The target is the protein mmf1 from Dothideomycetes fungi, or possibly one domain of it, and the binder is an antibody Fv.

Target sequence: MIEGTVQDRTKQILQNLASVLEAAGSDMSRVIKVNIFLTDMGDFGAMNEVYDTFFTAPKPARTCVAVKSLPLGTDVEIECIASTDSPKL

Starting heavy and light chains: VH: EVQLQQSGPELVKPGASVKISCKASGYTSDIVFAHWVKQSHGKSLEWVGYTFIDDGKTGYNQKFKSKATLTLDNSSRTAYMELRSLTSEDSAVYYCVRQYYDDYYENRVYWGQGTTLTVSS VL: DIKMTQSPSSMYASLGERVTITCKASQGLYRALSWFQQKPGKSPKTLIYRISNLMDGVPSRFSGSGSGQDYSLTISSLEYEDMGIYYCLQSLSKSLTFGAGTKLELK

Here is the predicted structure of the unmutated complex.
């Protein structure tokens, strides 16, 4: 878990996702679904402002929900589904 | 258009409690934070706290934690702020402030008309 | 907690004049910056959300700009009904914090 603000953790997660997508022959523009998990919906605004810096229109479908806790004591987790150029999926 | 209607002005004695209401209409978003803001004598604005409308969870400014209690009636979509153990320093205009996120997750802020509280011996 | 430093605290301006009010945040806000107006005896009314977007019904003479920590509200040609107090507001954090206000008065 990165120390700092929920903005810092959101940024790190999205940067890591971008790197994973690049390695898989994809990119953030090919993301079709994002799921966001917060331990406190009061953090929605801060998370959302960072999120907006990583996606342009048309933005992927998005779900954001509050959960009781997350692994390693973090306050935010993000996962996504993206398309690739792979001939077999 | 979002419209916020607050309860009317209150004139109360020191030591009493008061409960101020705020009802919203005209919006379609499910991501809404109901904030309360204190303005003393037209001075700077102070944030009191919020209620998240979906689940009723709250967050408070530490300065107001022992003074204010924020509640929500889900059926009427009415937010409440109760102020307790009133003193003359609690005399102010109190605003409800709704922070709405639209379909593109861009927030907007709307203001209630204000509720004037006068605490007088 | 995010501090908002607004300037000037007050100003006089003439009808038709271009007016600019500034707001500096103690940290970057991304796009979580709004401007609102409060006329004497009235409730506040949001003019601009997310730095530069006009709320419905707000005249086009109002505009907002800025990035990072520095933001401005501009009135391109002052009209009589524009007098009042203008505030900036950050909504990045869980709490809302406000500038101290700029009182705009007619010369």
């Amino acid at each position: 878990m990165i120390e700092g603000t929920v903005q810092d953790r959101t940024k790190q997660i999205l940067q890591n996702l971008a790197s994973v997508l690049e390695a898989a022959g994809s990119d953030m523009s090919r993301v079709i679904k994002v799921n966001i998990f917060l331990t406190d919906m009061g953090d929605f605004g801060a998370m959302n402002e960072v999120y907006d810096t990583f996606f342009t229109a048309p933005k992927p479908a998005r779900t954001c929900v509050a959960v009781k806790s997350l692994p390693l004591g973090t306050d935010v987790e993000i996962e996504c589904i993206a398309s690739t150029d792979s001939p077999k999926l | 258009e979002v419209q916020l209607q607050q309860s009317g002005p209150e004139l109360v004695k020191p030591g009493a409690s008061v409960k101020i209401s705020c009802k919203a209409s005209g919006y379609t978003s499910d991501i809404v934070f109901a904030h309360w803001v204190k303005q003393s004598h037209g001075k700077s604005l102070e944030w009191v706290g919020y209620t998240f409308i979906d689940d009723g969870k709250t967050g408070y400014n530490q300065k107001f934690k022992s003074k204010a209690t924020l509640t929500l009636d889900n059926s009427s979509r009415t937010a409440y702020m109760e102020l307790r153990s009133l003193t003359s320093e609690d005399s102010a205009v109190y605003y409800c402030v709704r922070q709405y996120y639209d379909d593109y997750y861009e927030n907007r802020v709307y203001w209630g008309q204000g509720t004037t509280l006068t605490v007088s011996s | 907690d995010i501090k908002m430093t607004q300037s000037p605290s007050s100003m006089y301006a003439s009808l038709g004049e271009r007016v600019t009010i500034t707001c500096k945040a103690s940290q970057g806000l991304y796009r979580a910056l709004s401007w609102f107006q409060q006329k004497p005896g009235k409730s506040p009314k949001t003019l601009i959300y997310r730095i530069s977007n006009l709320m419905d019904g707000v005249p086009s003479r109002f505009s907002g700009s800025g990035s990072g920590q520095d933001y401005s509200l501009t009135i391109s040609s002052l009209e009589y009904e524009d007098m009042g107090i203008y505030y900036c507001l950050q909504s990045l954090s869980k709490s809302l914090t406000f500038g101290a206000g700029t009182k705009l008065e007619l010369k």

The site centres on a helical stretch of the target from Met41 to Thr53, flanked by Gln7, the loop residues Asp40 and Lys59, and strand residues including Arg62 and Ala66. None of these binders has been made or tested, so all structures and outcomes are predictions.

Numbering is sequential along each chain. Binder residues are marked heavy or light, and all others are the target's. Each mutant is built on and compared with the reference, the best design so far.

Is the mutant with heavy F52V and light K94L a better binder than the starting reference? No, it is predicted to be poorer. Heavy Val52 still touches Met41, but light Leu94 cannot make the lysine's salt bridges to Asp40 and Asp43, and a backbone hydrogen bond from light Leu92 to Ala46 also goes. The lost charge is a plausible cause, though the two mutations are not separated here.

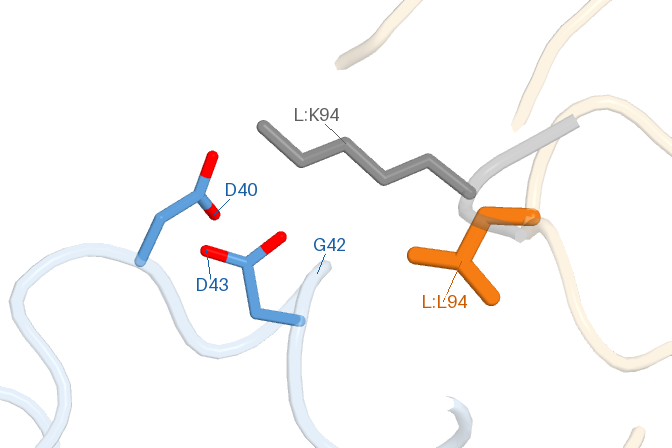
Light K94L near Asp40, Gly42 and Asp43, with the old side chain gray, the new one orange and the target's residues blue. Only one of the repeated predictions is pictured each time, with dashes for its possible hydrogen bonds; the discussion ignores those that don't recur across predictions.

Would heavy Y50F make the binder better? Probably not; predicted binding looks unchanged. The tyrosine only grazes Asp40 and Gly42, while phenylalanine rests against Gly42. The hydroxyl seems to contribute little, and the reference stays.

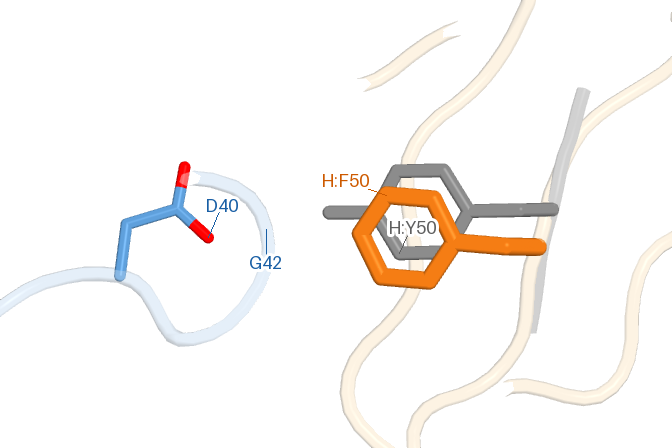
Heavy Y50F beside Asp40 and Gly42.

Does light Y30W tend to improve or spoil binding? In the prediction, it tends to spoil it. Tryptophan keeps the tyrosine's contacts with Glu49, Val50 and Thr53 and also reaches Gln7. These contacts do not explain the decline, but they show that touching more of the target need not help.

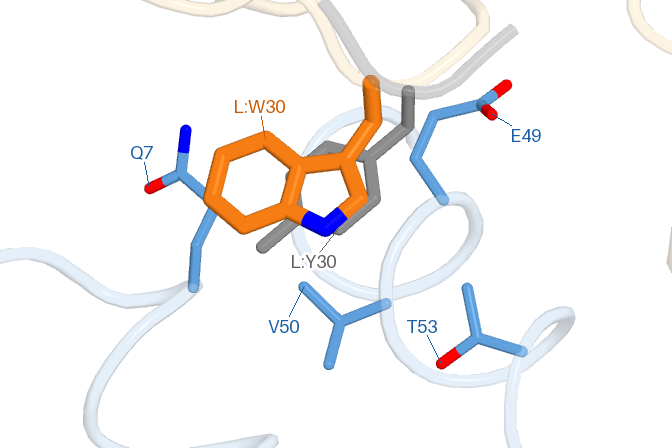
Light Y30W with Gln7, Glu49, Val50 and Thr53.

Is a mutant combining heavy F33Q, Y101T and Y105W with light Y30P a better binder? No, it is predicted to be far poorer. In the reference, heavy Phe33 lies against Met41 and Phe44, heavy Tyr101 against Phe44, heavy Tyr105 against Arg62, and light Tyr30 against the helix. The mutant cannot be placed reliably on the target. Replacing so many aromatic contacts probably undermines the interface, but no single mutation can be blamed.

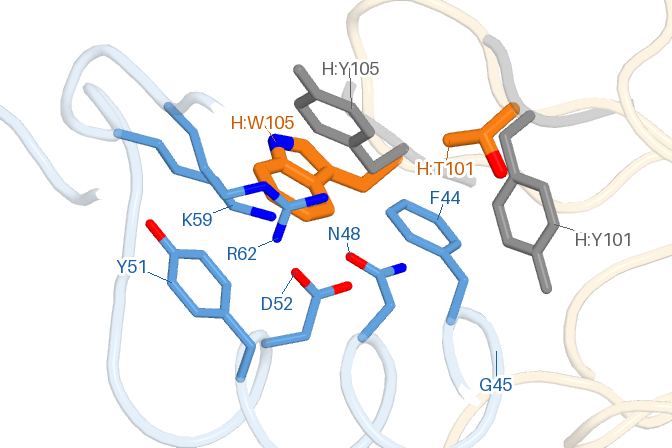
Heavy Y105W and Y101T laid onto the earlier design's pose, near Phe44, Asn48 and Arg62.

Would heavy Y105T with light K94H help? Probably not; modelled binding looks worse. Heavy Thr105 gives up the tyrosine's backbone hydrogen bond to Asn48 and its packing on Arg62, and only brushes Asp52 and Lys59. Light His94 gains a backbone hydrogen bond with Gly42 but makes neither salt bridge. Either loss could outweigh that bond and a new contact between heavy Tyr101 and Gly45.

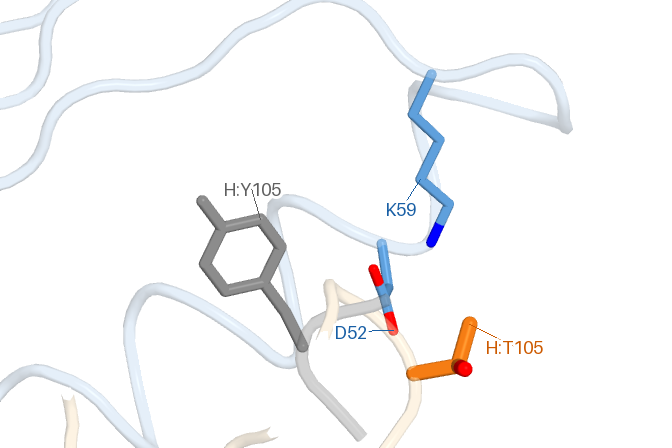
Heavy Y105T near Asp52 and Lys59, with the old binder laid onto the new pose.

Does heavy Y104D improve or spoil binding? It is predicted to improve it, and the mutant becomes the reference. Both residues in this CDR-H3 position make only glancing contact with Lys59, and heavy Glu106 now sits near the like-charged Asp52. Aspartate might feel a distant attraction to Lys59, but the contacts do not account for the gain.

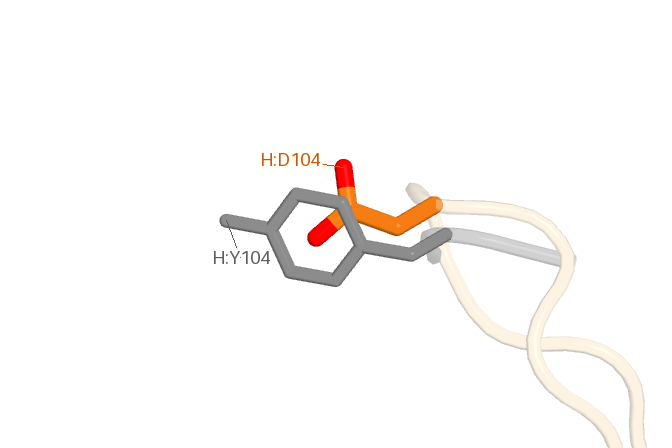
Heavy Y104D, with no target residue close enough to be drawn.

Is the light L92P version better than this reference? No, it is expected to bind less well. Proline keeps the backbone hydrogen bond with Ala46 but loses leucine's packing on Ala46 and Glu49. Heavy Phe33 also leaves Met41 and Phe44, and heavy Tyr105 loses a hydrogen bond to the Arg62 backbone. This suggests that a short, rigid residue here in CDR-L3 unsettles the wider interface.

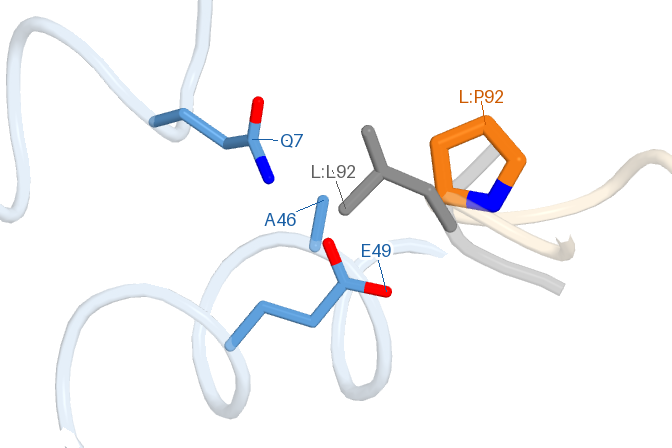
Light L92P near Gln7, Ala46 and Glu49.

Would heavy Y105N with light L92Y make the binder better? Probably, yes, according to the prediction, and both are carried forward. Heavy Asn105 gives up the ring's packing on Phe44 and Arg62, keeps the backbone bond to Asn48, lies against Tyr51 and Asp52, and hydrogen bonds to Asp52 and Arg62. An amide, as both donor and acceptor, suits such oppositely charged neighbours.

Light Tyr92 retains leucine's contacts and adds packing and a hydrogen bond with Gln7. The close approach of heavy Glu106 to Asp52 also disappears. Either mutation, or both, could be responsible.

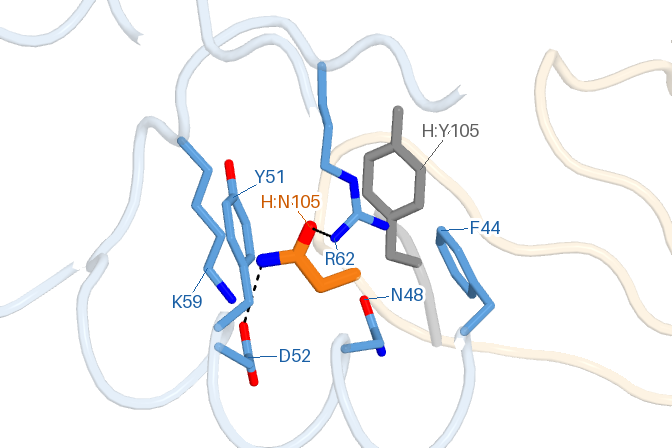
Heavy Y105N among Phe44, Asn48, Tyr51, Asp52 and Arg62.

What does heavy F52L do to binding? It is predicted to spoil it badly. Leucine still touches Met41, but heavy Phe33 shifts from Met41 and Phe44 to Gly42, and heavy Tyr50 loses the hydrogen bond it now makes to the Gly42 backbone. New contacts with Gly45 and Asn48 do not appear to compensate. The ring of heavy Phe52 probably helps hold its neighbours on this hydrophobic patch.

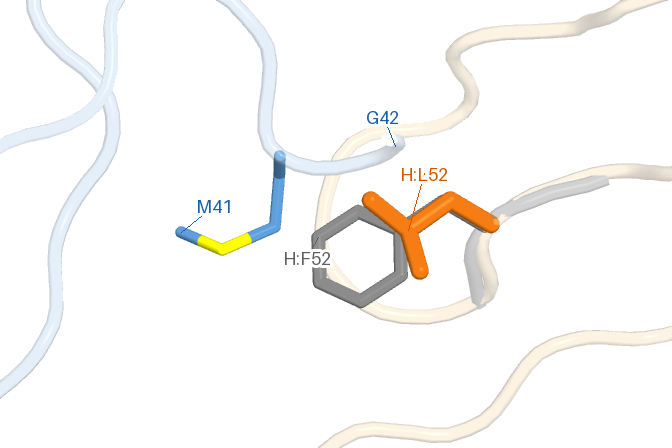
Heavy F52L by Met41 and Gly42, with the old binder laid onto the new pose.

Is the heavy D54Q version a better binder? No, the two are predicted to be on par, so the reference stays. Aspartate has no lasting contact, and glutamine just skims Cys64 and Val65. Heavy Tyr50 gains contact with Met41, but this edge of CDR-H2 seems to matter little.

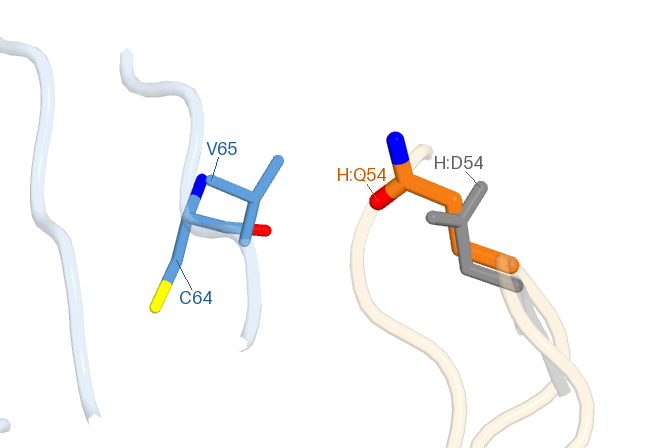
Heavy D54Q near Cys64 and Val65.

Would heavy I31F and I53P with light S91G and Y92L help? Probably not; predicted binding looks far worse. Heavy Phe31 loses isoleucine's contact with Phe44, and light Leu92 no longer reaches Gln7. Heavy position 53 and light position 91 have little or no contact, though proline and glycine could alter their loops. Backbone hydrogen bonds from heavy Asp104 to Lys59 and heavy Asn105 to Asn48 also go, so there are several possible causes.

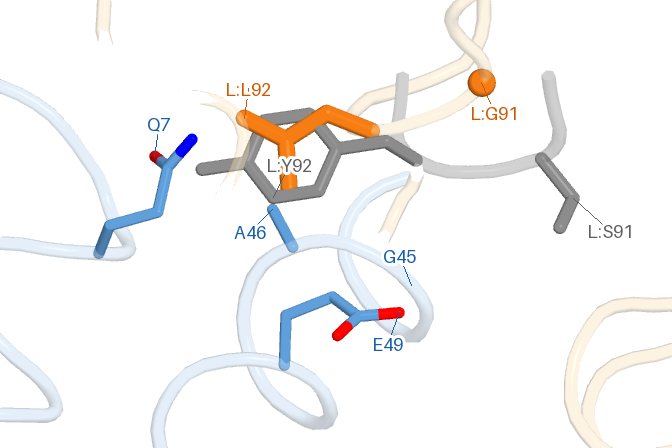
Light Y92L and S91G near Gln7, Gly45, Ala46 and Glu49.

Does heavy D104Y with light Y92L, S93G and S95P improve or spoil binding? It spoils modelled binding severely. Two mutations undo earlier changes, removing the backbone bond from heavy position 104 to Lys59 and the contacts of light position 92 with Gln7. Heavy Asn105 also loses its hold on Asn48, Tyr51 and Arg62. The two light serines have hardly any contact, but replacing them may reshape CDR-L3, so the reversions cannot take all the blame.

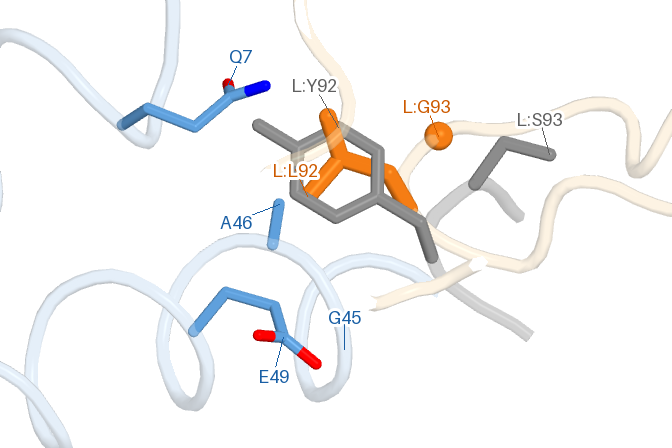
Light Y92L and S93G near Gln7, Gly45, Ala46 and Glu49.

Is light K94L on its own better than the reference? No, it is predicted to be a far poorer binder. Leucine still lies against Gly42, but the salt bridges to Asp40 and Asp43 vanish, as does the backbone bond from heavy Asn105 to Asn48. With the mutation isolated, the likely lesson is that this acidic pair needs a positive partner.

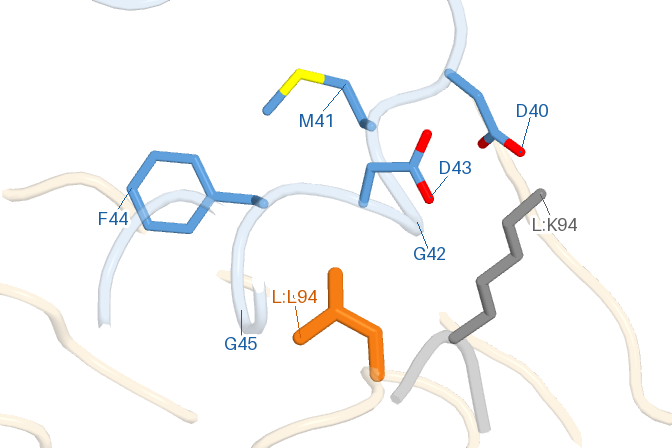
Light K94L beside Asp40, Gly42 and Asp43.

Would heavy I31V with light K94Y make the binder better? Probably not; computed binding looks much worse. Heavy Val31 keeps Phe44 and adds Met41. Light Tyr94 touches Gly42 without replacing the salt bridges, and heavy Tyr50 loses its hold on Gly42. The result fits the other lysine replacements, although the valine may contribute.

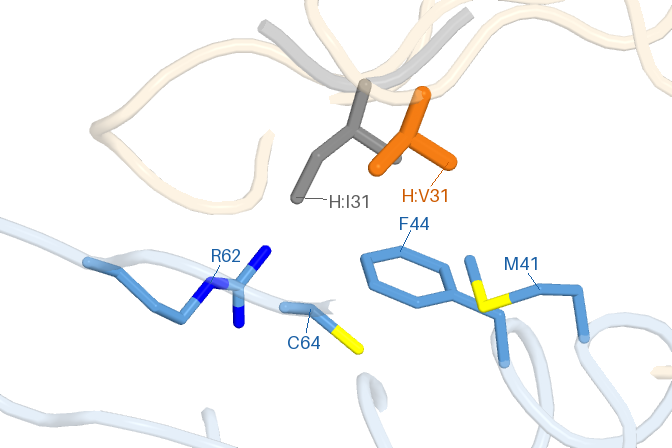
Heavy I31V near Met41, Phe44, Arg62 and Cys64.

Does heavy Y50F improve or spoil binding in the present reference? It seems to do neither in the prediction, and is not kept. This time it removes a hydrogen bond to the Gly42 backbone while preserving the packing there. The bond appears dispensable, perhaps because water can satisfy the same groups.

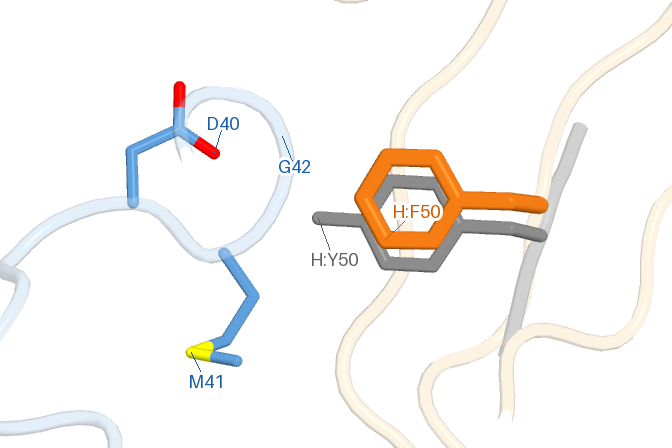
Heavy Y50F with Asp40, Met41 and Gly42.

Is the mutant with heavy D55N, K57V and V109I plus light R31K a better binder? Yes, it is predicted to be better, and it becomes the reference. Where heavy Lys57 only grazed Ala66, valine nestles against Met41 and Ala66, and heavy Tyr50 gains contact with Met41. Heavy Asn55 remains marginal, heavy Ile109 has no steady contact, and light Lys31 keeps the backbone bond to Glu49. Better hydrophobic cover of Met41 is a reasonable explanation, though no mutation is isolated.

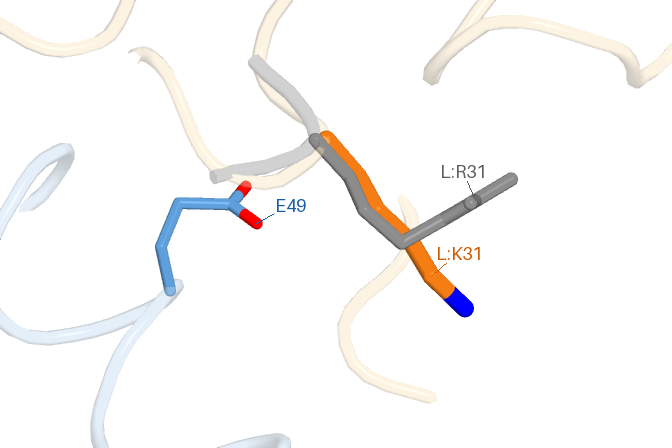
Light R31K beside Glu49.

Would heavy V57Y make the binder better? Probably not; predicted binding looks worse. Tyrosine keeps the contacts with Met41 and Ala66 and adds a hydrogen bond to Asp40. The contacts do not explain the decline, though a bulky ring may fit less comfortably than valine.

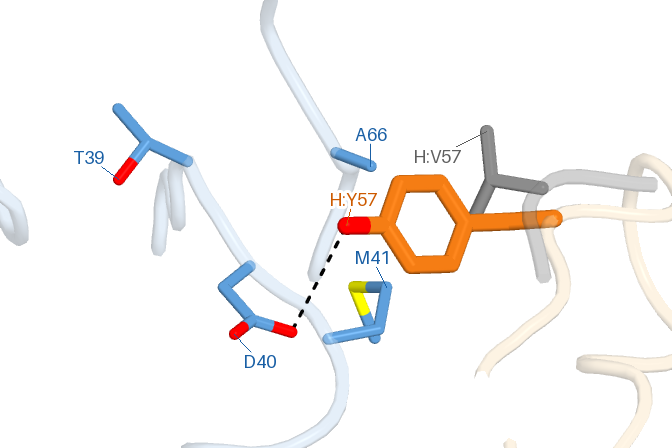
Heavy V57Y near Thr39, Asp40, Met41 and Ala66.

The best design overall carries heavy D55N, K57V, Y104D, Y105N and V109I with light R31K and L92Y. It is predicted to bind far better than the start, with a confidently modelled interface.

Its sequence: VH: EVQLQQSGPELVKPGASVKISCKASGYTSDIVFAHWVKQSHGKSLEWVGYTFIDNGVTGYNQKFKSKATLTLDNSSRTAYMELRSLTSEDSAVYYCVRQYYDDDNENRIYWGQGTTLTVSS VL: DIKMTQSPSSMYASLGERVTITCKASQGLYKALSWFQQKPGKSPKTLIYRISNLMDGVPSRFSGSGSGQDYSLTISSLEYEDMGIYYCLQSYSKSLTFGAGTKLELK

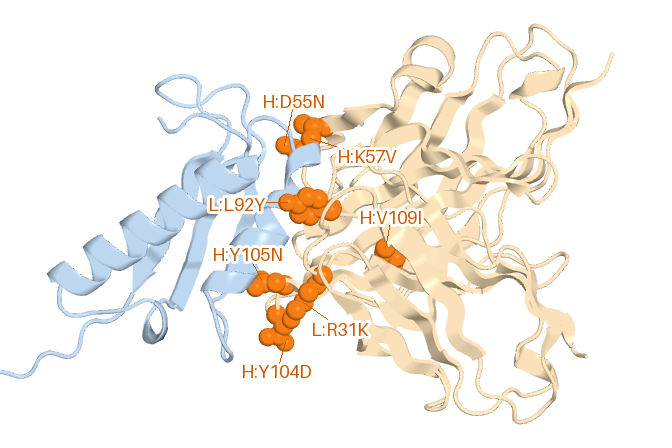
The final complex, with the target pale blue, the binder pale orange and the side chains that differ from the start as orange spheres.

What, then, does this target want from a binder? The predictions favor hydrophobic cover of Met41 and Phe44 by heavy Ile31, Phe33, Phe52, Val57 and Tyr101, especially a ring at heavy position 52. They favor positive charge opposite the acidic residues: light Lys94 for Asp40 and Asp43, and light Arg50 for Glu49 and Asp52, although that arginine is never varied.

Light Tyr30 and Tyr92 suit the helix face, with the latter reaching Gln7. Heavy Asp104 is preferred to tyrosine, and heavy Asn105 supplies a small polar side chain between Asp52 and Arg62. Heavy position 50 accepts either tyrosine or phenylalanine, and heavy position 54 either aspartate or glutamine.

The predictions argue against removing the charge at light position 94, placing proline at light position 92, replacing several aromatic contacts at once, or enlarging light position 30 or heavy position 57 for the sake of an extra contact.